Side-chain changes in a nanobody against a bacterial growth inhibitor

A phenylalanine in a surface loop, flanked by a leucine and a proline, marks the site examined here on a growth inhibitor from Alicyclobacillaceae. The binder is a nanobody. All structures and binding effects described come from computation, and none has been measured.

Target sequence: MTYKAGEIVLTVFPFADLTSRKKRPVLIVSSEPLHRDRGEYIGLMITSHEVRDSWDIEVNDWRQASLLFPSVVRVSKVFGLEDANITRKLGRMTERDLVGVLECFRKALY

Starting nanobody: QVQLQESGGGLVQAGGSLRLSCAASGNTSGIYPMGWYRQAPGKEREFVAAINSEGITTYADSVKGRFTISRDNAKNTVYLQMNSLKPEDTAVYYCASTSADYWGQGTQVTVSS

Co-folded model of the target and the binder:
């Protein structure tokens, strides 16, 4: 099973105390070949916090993306993920939201 | 790891008010966003209101101006004040936390005309 760019997954990360884990939605932005070859994904943080500046992109269609709450992509919060970090697929970002997120992410890179 | 318990539902006449509570217990670090969904018979669950860790609130258009979500962080409890209730507000109200991870069992709200 390979998650595709534009899909939203629920992830689990350990806290520093190693006794608890936080679950967070993450937008997959990596290509299928990366996962095929390395078992890895690249994802962007999705949060319920408000937009802080132009590096945060509102998920306008958060209901259609199967998110439970109004959400924002923080393009500067990038995660390397493996299959063990992913609990399940939540949904897929709509094309109009994804285009805006990917353009913002590209600007953060170069 | 987190349990959510709703309370405060009941029967009320149209135009009346109710206040729902959702108490979180267990490992409550990272329980935001928290909020309310509702489900009428034969319909899908629909979003009602949410509050995030910074206290920012969001409402469905159908309840804006009538419902107010608030919180008491010392008690790990979120409230939904429902005013000017209409028969179409009749539903089971569910408390939810984090992205789809924790749900309460629901509390019935019935608004009679």
């Amino acid at each position: 099973m390979t998650y595709k760019a534009g899909e939203i997954v629920l992830t689990v990360f350990p806290f520093a105390d190693l006794t608890s884990r936080k679950k967070r939605p993450v937008l997959i932005v990596s290509s299928e070949p990366l996962h095929r070859d390395r078992g890895e994904y690249i994802g962007l943080m999705i949060t319920s916090h408000e937009v802080r500046d132009s590096w945060d992109i509102e998920v306008n269609d958060w209901r259609q993306a199967s998110l439970l709450f109004p959400s924002v992509v923080r393009v500067s919060k990038v995660f390397g993920l493996e299959d063990a970090n992913i609990t399940r697929k939540l949904g897929r970002m709509t094309e109009r939201d994804l285009v805006g997120v990917l353009e913002c992410f590209r600007k953060a890179l170069y | 790891q987190v349990q959510l318990q709703e309370s405060g539902g009941g029967l009320v006449q149209a135009g009346g008010s109710l206040r729902l509570s959702c108490a979180a217990s267990g490992n409550t670090s990272g329980i935001y966003p928290m909020g309310w969904y509702r489900q009428a018979p034969g319909k899908e669950r629909e979003f009602v209101a949410a509050i995030n860790s910074e206290g920012i609130t969001t409402y469905a258009d159908s309840v804006k101006g009538r419902f107010t979500i608030s919180r008491d962080n010392a008690k790990n409890t979120v409230y939904l004040q429902m005013n000017s209730l209409k028969p179409e507000d009749t539903a089971v109200y569910y408390c939810a936390s984090t992205s789809a991870d924790y749900w309460g069992q629901g509390t019935q709200v019935t608004v009679s005309s």

Numbering is sequential along each chain and follows no antibody scheme. Initially, binder Pro33 and Ala50 lie against target Phe69, and binder Tyr37, Ala100 and Trp103 against target Leu68. Each candidate changes the nanobody and is compared with the parent, the best design so far.

Candidate 1 introduces Gly35Thr in CDR1 and Asp101Asn in CDR3, and predicted binding declines sharply. No reliable pose emerges. Gly35 grazes target Phe69 in the parent, while Asp101 forms a salt bridge with target Lys23. Added bulk or lost charge could be responsible.

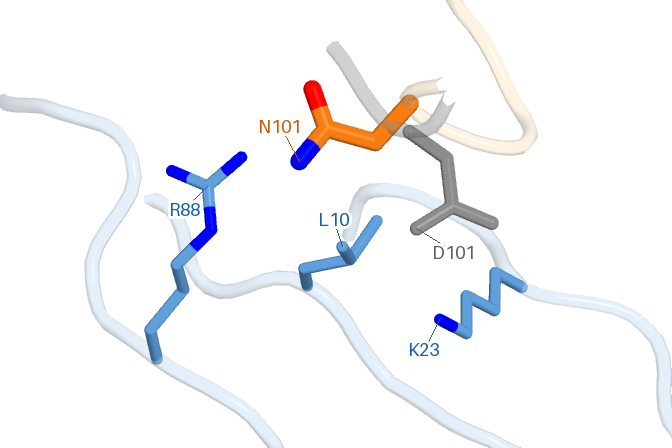
Asp101Asn overlaid on the parent's pose near Leu10, Lys23 and Arg88, with the old side chain gray, the new one orange and target residues blue. Dashes in these pictures mark polar contacts in a single prediction; some don't hold up in repeat predictions, and the text doesn't count them.

When candidate 2 brings Ser29Thr and Gly30Leu into CDR1, the modelled complex is weaker and its pose uncertain. The original residues only brush target Phe15 and Lys22, respectively, so the contacts do not explain the loss.

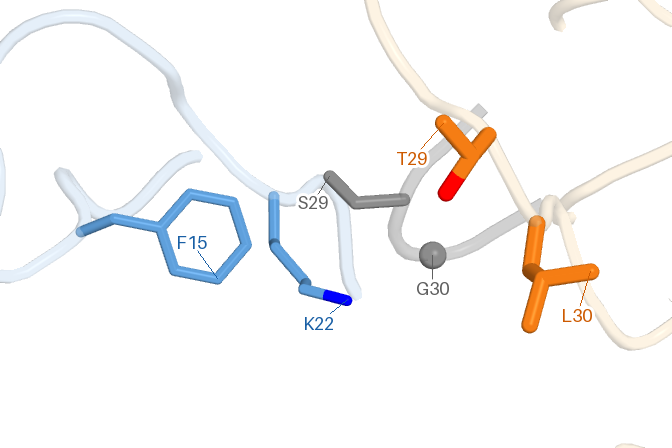
Ser29Thr and Gly30Leu overlaid on the parent's pose near target Phe15 and Lys22.

Predicted affinity after Ala50Gln and Asn52Thr, in CDR2 of candidate 3, is greatly reduced, with no dependable pose. Ala50 rests on target Phe69, and Asn52 hydrogen-bonds to the backbone of target Ser48. Glutamine may crowd the ring, and threonine may be too short for the bond.

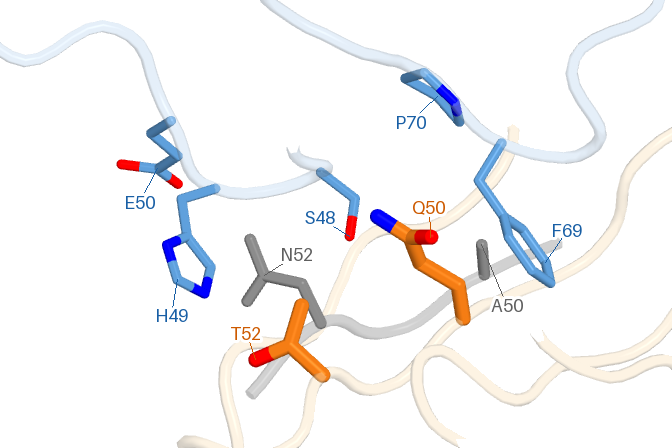
Ala50Gln and Asn52Thr beside target Ser48, His49, Glu50 and Phe69.

Introducing Pro33Tyr in CDR1 and Ser97Thr in CDR3 gives candidate 4 a decline in predicted binding. Its placement is unresolved. The parent's Pro33 fits against target Ser48 and Phe69, where tyrosine may be too large, while Ser97 hardly reaches Phe69.

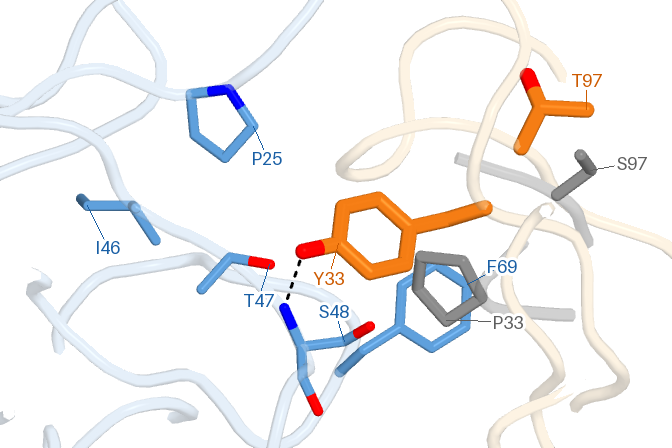
Pro33Tyr and Ser97Thr near target Ile46, Ser48 and Phe69.

With Asn52Gln and Thr58Ser in CDR2, candidate 5 forms a weaker computed complex without a trustworthy pose. Glutamine lengthens the side chain that bonds to target Ser48, and serine removes a methyl group from the one lying on target Pro70. Either could loosen the fit.

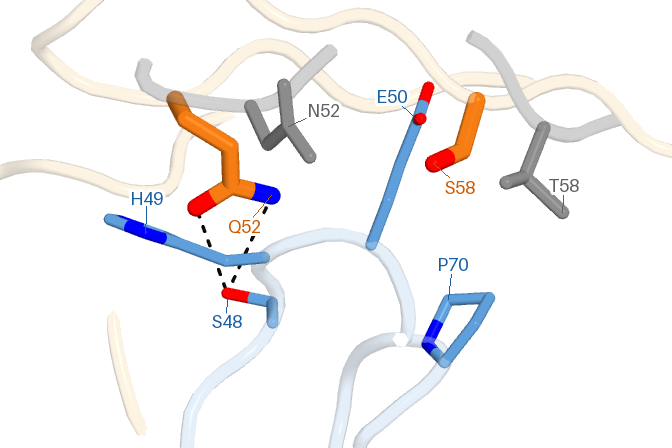
Asn52Gln and Thr58Ser near target Ser48, Glu50 and Pro70.

Expected affinity after Ile56Lys in CDR2 and Ala100Tyr in CDR3 is improved in candidate 6. Where alanine meets only target Leu68, tyrosine lies against target Leu10, Pro25, Leu67, Leu68 and Leu90 and hydrogen-bonds to the Leu68 backbone. Lys56, like isoleucine, rests on target Glu50, now with a complementary charge. Binder Phe47, Asn52 and Glu54 lose some packing, but filling the hydrophobic pocket plausibly outweighs this. Both changes enter the parent.

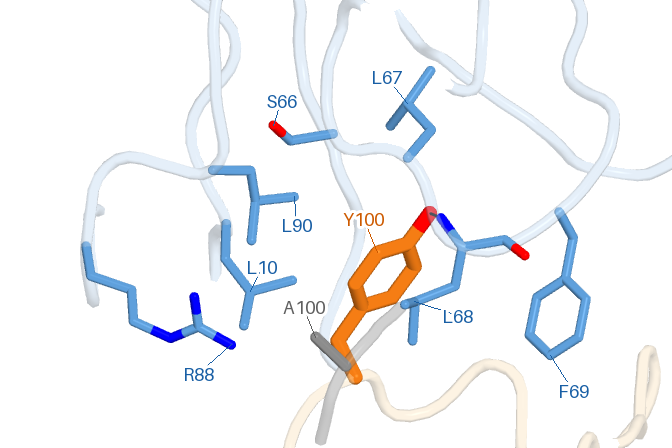
Ala100Tyr among target Leu10, Leu67, Leu68 and Leu90.

Candidate 7 introduces Gly35Phe and Tyr100Phe, and predicted binding falls steeply. No credible pose is found. One change puts a large ring where glycine skims target Phe69, and the other removes the hydroxyl from the pocket-filling tyrosine. Their effects cannot be separated.

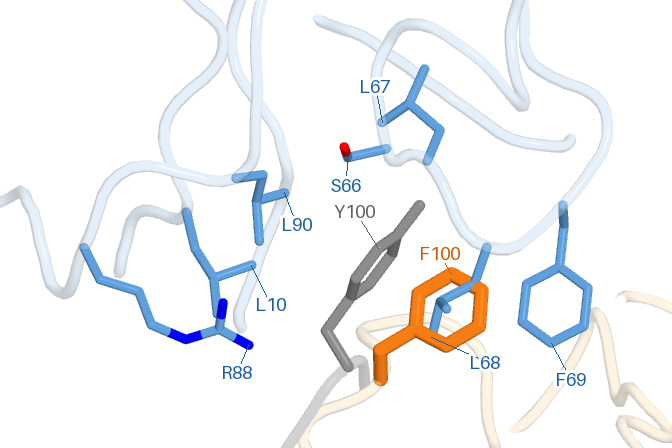
Tyr100Phe overlaid on the parent's pose near target Leu10, Leu68 and Leu90.

When Glu54Met in CDR2 and Tyr100Ala are introduced in candidate 8, the modelled complex is weaker. Methionine gives up the glutamate's hydrogen bond to target His49, and alanine vacates the leucine-lined pocket. Neither keeps a stable contact.

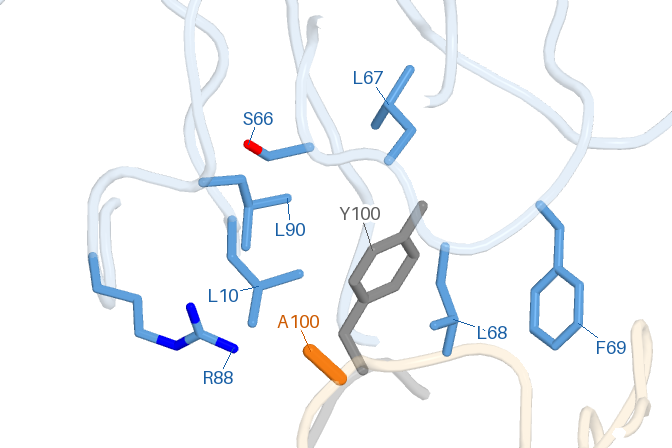
Tyr100Ala beside target Leu10, Leu67, Leu68 and Leu90.

Predicted affinity after Gly35Gln and the CDR2 change Tyr59Arg is much reduced in candidate 9, whose pose is uncertain. The parent's Gly35 and Tyr59 make only glancing contact with target Phe69 and Arg63, respectively. Crowding at Phe69 or repulsion between the arginines could contribute.

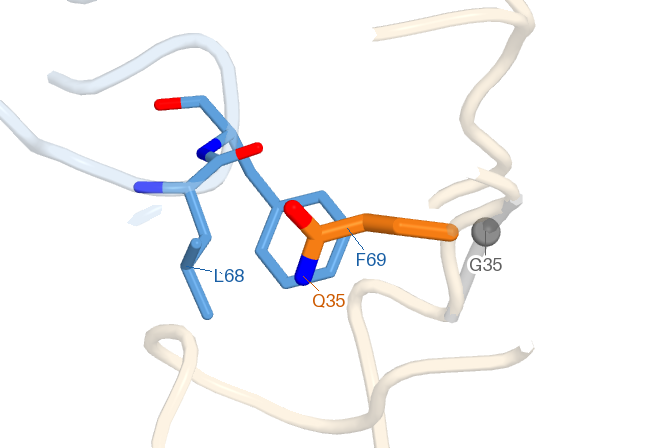
Gly35Gln overlaid on the parent's pose near target Leu68 and Phe69.

Introducing Ser53Gly in CDR2 and Asp101Asn lowers predicted binding in candidate 10. In the current parent, Asp101 forms salt bridges with both target Lys23 and Arg88, whereas neutral asparagine only grazes Lys23. Glycine drops a marginal contact with target His49, and binder Glu54 gains packing on target Glu50. The lost charge is the likelier cause.

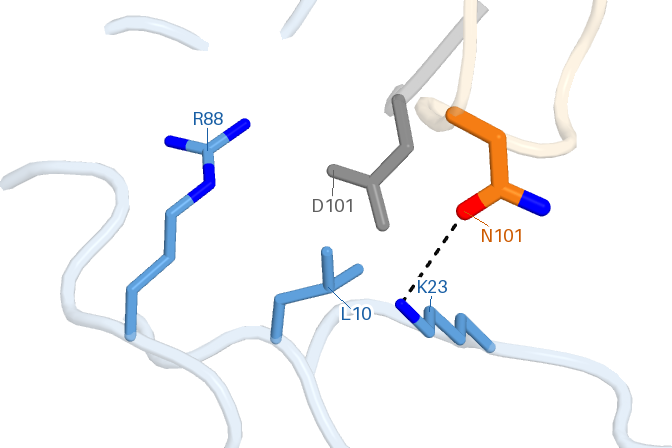
Asp101Asn near target Leu10, Lys23 and Arg88.

With Gly35Arg and Thr58Val, candidate 11 forms a far weaker computed complex and cannot be placed reliably. Valine resembles in shape the threonine lying on target Pro70, while arginine adds great bulk beside target Phe69. Every replacement of Gly35 so far accompanies a large loss, suggesting little room there, although none is tested alone.

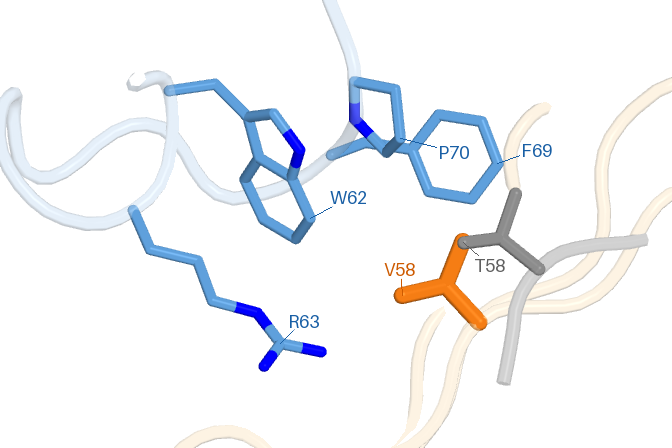
Thr58Val near target Trp62, Arg63, Phe69 and Pro70.

Expected affinity after Glu54Ser and the CDR3 change Thr98Asp is improved in candidate 12. Thr98 only skims target Ser48 and Phe69, but aspartate hydrogen-bonds to the first and rests on the second. Position 54 trades its hydrogen bond with target His49 for one with target Glu50, which binder Asn52 now also bonds. Removing a negative charge near Glu50 may help as well. Both changes are carried forward.

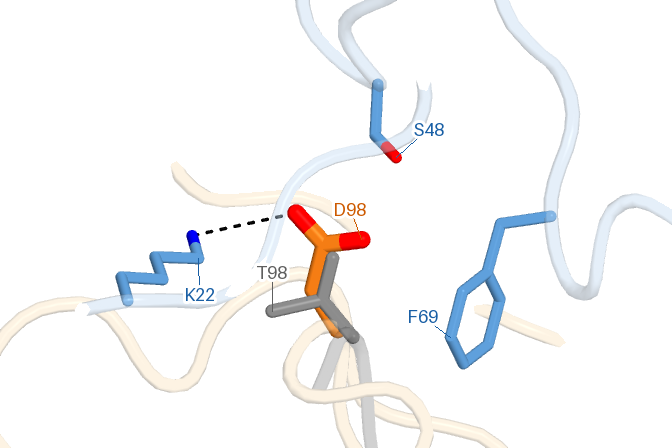
Thr98Asp near target Lys22, Ser48 and Phe69.

Candidate 13 introduces Thr58Val and Asp98Met, and predicted binding drops sharply. Valine preserves the contact with target Pro70. Methionine exchanges the Ser48 hydrogen bond and Phe69 contact for packing on target Pro25, which points to position 98 as the probable source of the loss.

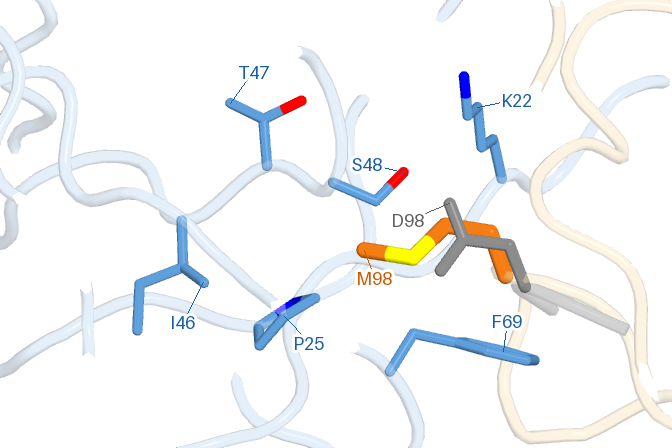
Asp98Met near target Lys22, Pro25, Ser48 and Phe69.

When candidate 14 adds Gly30Tyr in CDR1 and Ser99Asp in CDR3, the modelled complex is tighter. Position 30 loses a backbone hydrogen bond to target Lys22 and now only brushes it. Position 99 goes from grazing target Lys23 to having no lasting contact. Elsewhere, the backbone of binder Tyr100 gains a hydrogen bond to target Arg88, and binder Asp98 now forms a salt bridge with Lys22. The benefit may therefore be indirect, through loop positioning. This candidate becomes the parent.

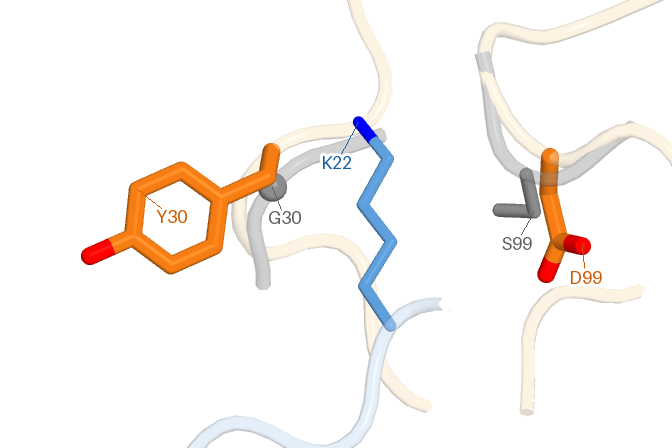
Gly30Tyr and Ser99Asp with target Lys22.

Predicted affinity after Asp98Thr and Tyr100Ala is greatly reduced in candidate 15. Threonine loses the salt bridge to target Lys22 and the hydrogen bond to target Ser48, while alanine leaves the pocket empty. Two apparent CDR3 anchors go at once.

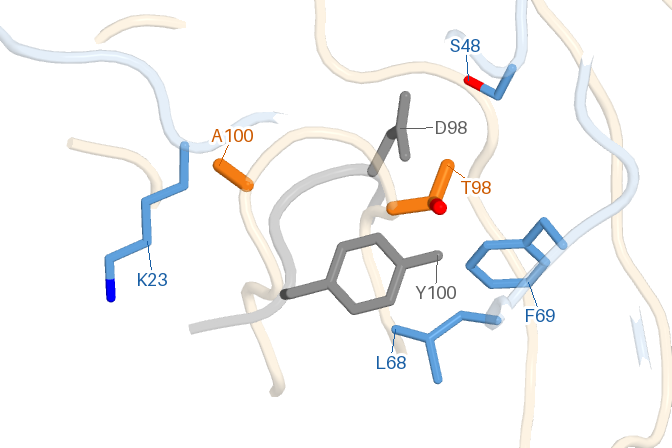
Asp98Thr and Tyr100Ala near target Lys23, Ser48, Leu68 and Phe69, with the parent overlaid on the new pose.

Introducing Asp98Val and Tyr100Leu gives candidate 16 a large decline in predicted binding. Both new side chains settle on target Leu68, abandoning Lys22, Ser48 and the rest of the pocket, although the backbone bond to Arg88 survives. The pose moves: binder Lys56 gains a salt bridge with target Glu50, but binder Asn52 loses its bond there and binder Pro33 leaves target Phe69. Hydrophobicity alone appears insufficient at these positions.

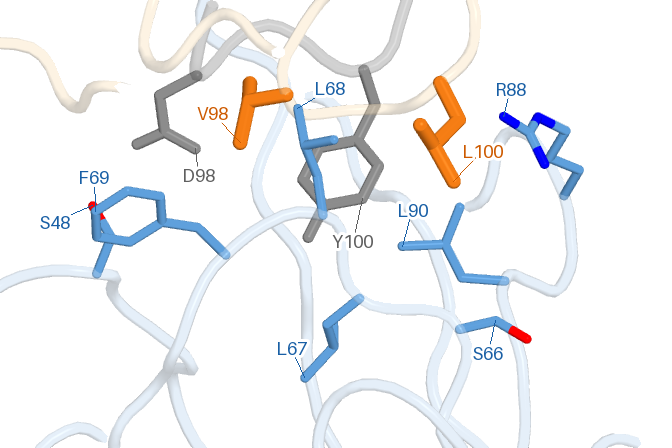
Asp98Val and Tyr100Leu near target Ser48, Leu68, Phe69 and Arg88.

With Lys56Ile and Tyr100Ala, candidate 17 forms a much weaker computed complex. Isoleucine loses the lysine's faint contact with target Glu50, and alanine only skirts target Leu68 and Arg88. The nanobody again shifts, breaking the same Pro33 and Asn52 contacts, which suggests that the tyrosine helps hold the whole interface in register.

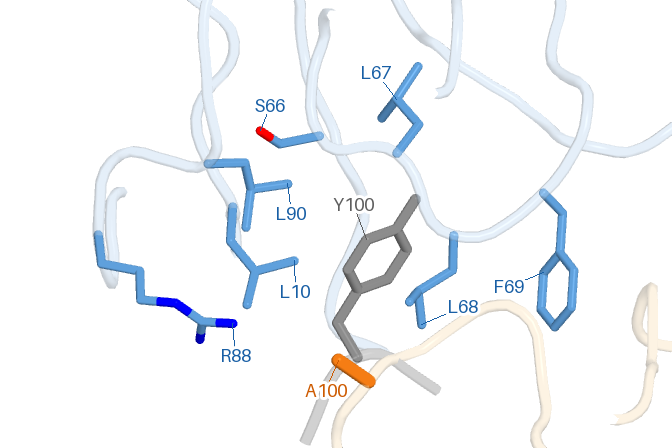
Tyr100Ala near target Leu10, Leu68, Arg88 and Leu90.

Expected affinity after Ala96Ile and Tyr100Phe, both in CDR3, is reduced in candidate 18. Isoleucine packs against target Leu68 and Phe69, where alanine scarcely reaches Phe69, and binder Tyr30 and Asp98 gain packing on target Thr19 and Phe69, respectively. Phenylalanine fills the same pocket as tyrosine but loses the hydrogen bonds to Leu68 and Arg88. The added packing apparently fails to compensate, though isoleucine could itself be unfavorable.

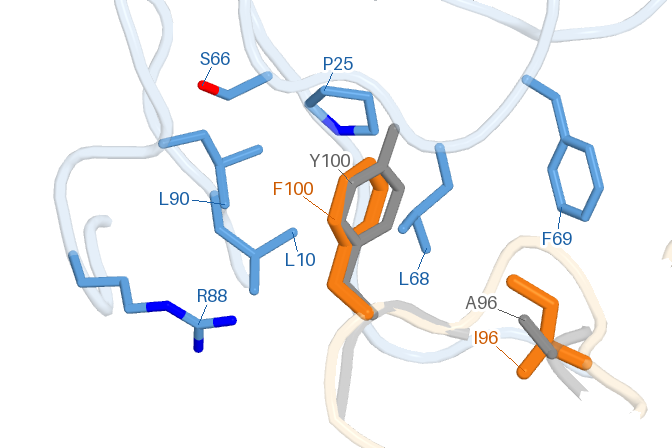
Ala96Ile and Tyr100Phe near target Leu10, Leu68, Phe69 and Arg88.

Candidate 14 is the best design overall, with a confidently modelled interface and far better predicted binding than the start. It carries Gly30Tyr, Glu54Ser, Ile56Lys, Thr98Asp, Ser99Asp and Ala100Tyr.

Final nanobody: QVQLQESGGGLVQAGGSLRLSCAASGNTSYIYPMGWYRQAPGKEREFVAAINSSGKTTYADSVKGRFTISRDNAKNTVYLQMNSLKPEDTAVYYCASDDYDYWGQGTQVTVSS

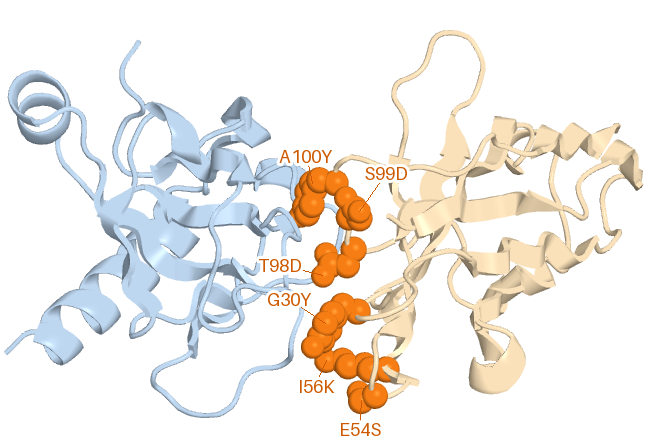
The final complex, with the target pale blue, the binder pale orange and the changed side chains as orange spheres.

Since all changes come in pairs, individual contributions remain inferences. The predictions favor a tyrosine at binder position 100, filling the pocket of target Leu10, Pro25, Leu67, Leu68 and Leu90 while hydrogen-bonding to the Leu68 backbone. They favor flanking aspartates, at 98 for target Lys22 and Ser48 and at 101 for target Lys23 and Arg88, and short hydrogen-bond donors at 52 and 54 for target Glu50. Binder Tyr37 and Trp103 cover target Leu68, Phe47 meets target Trp62 and Arg63, and Thr58 rests on target Pro70. The predictions argue against neutralizing either flanking aspartate, against shrinking Tyr100 or removing its hydroxyl, and against enlarging binder Pro33, Gly35 or Ala50 around target Phe69.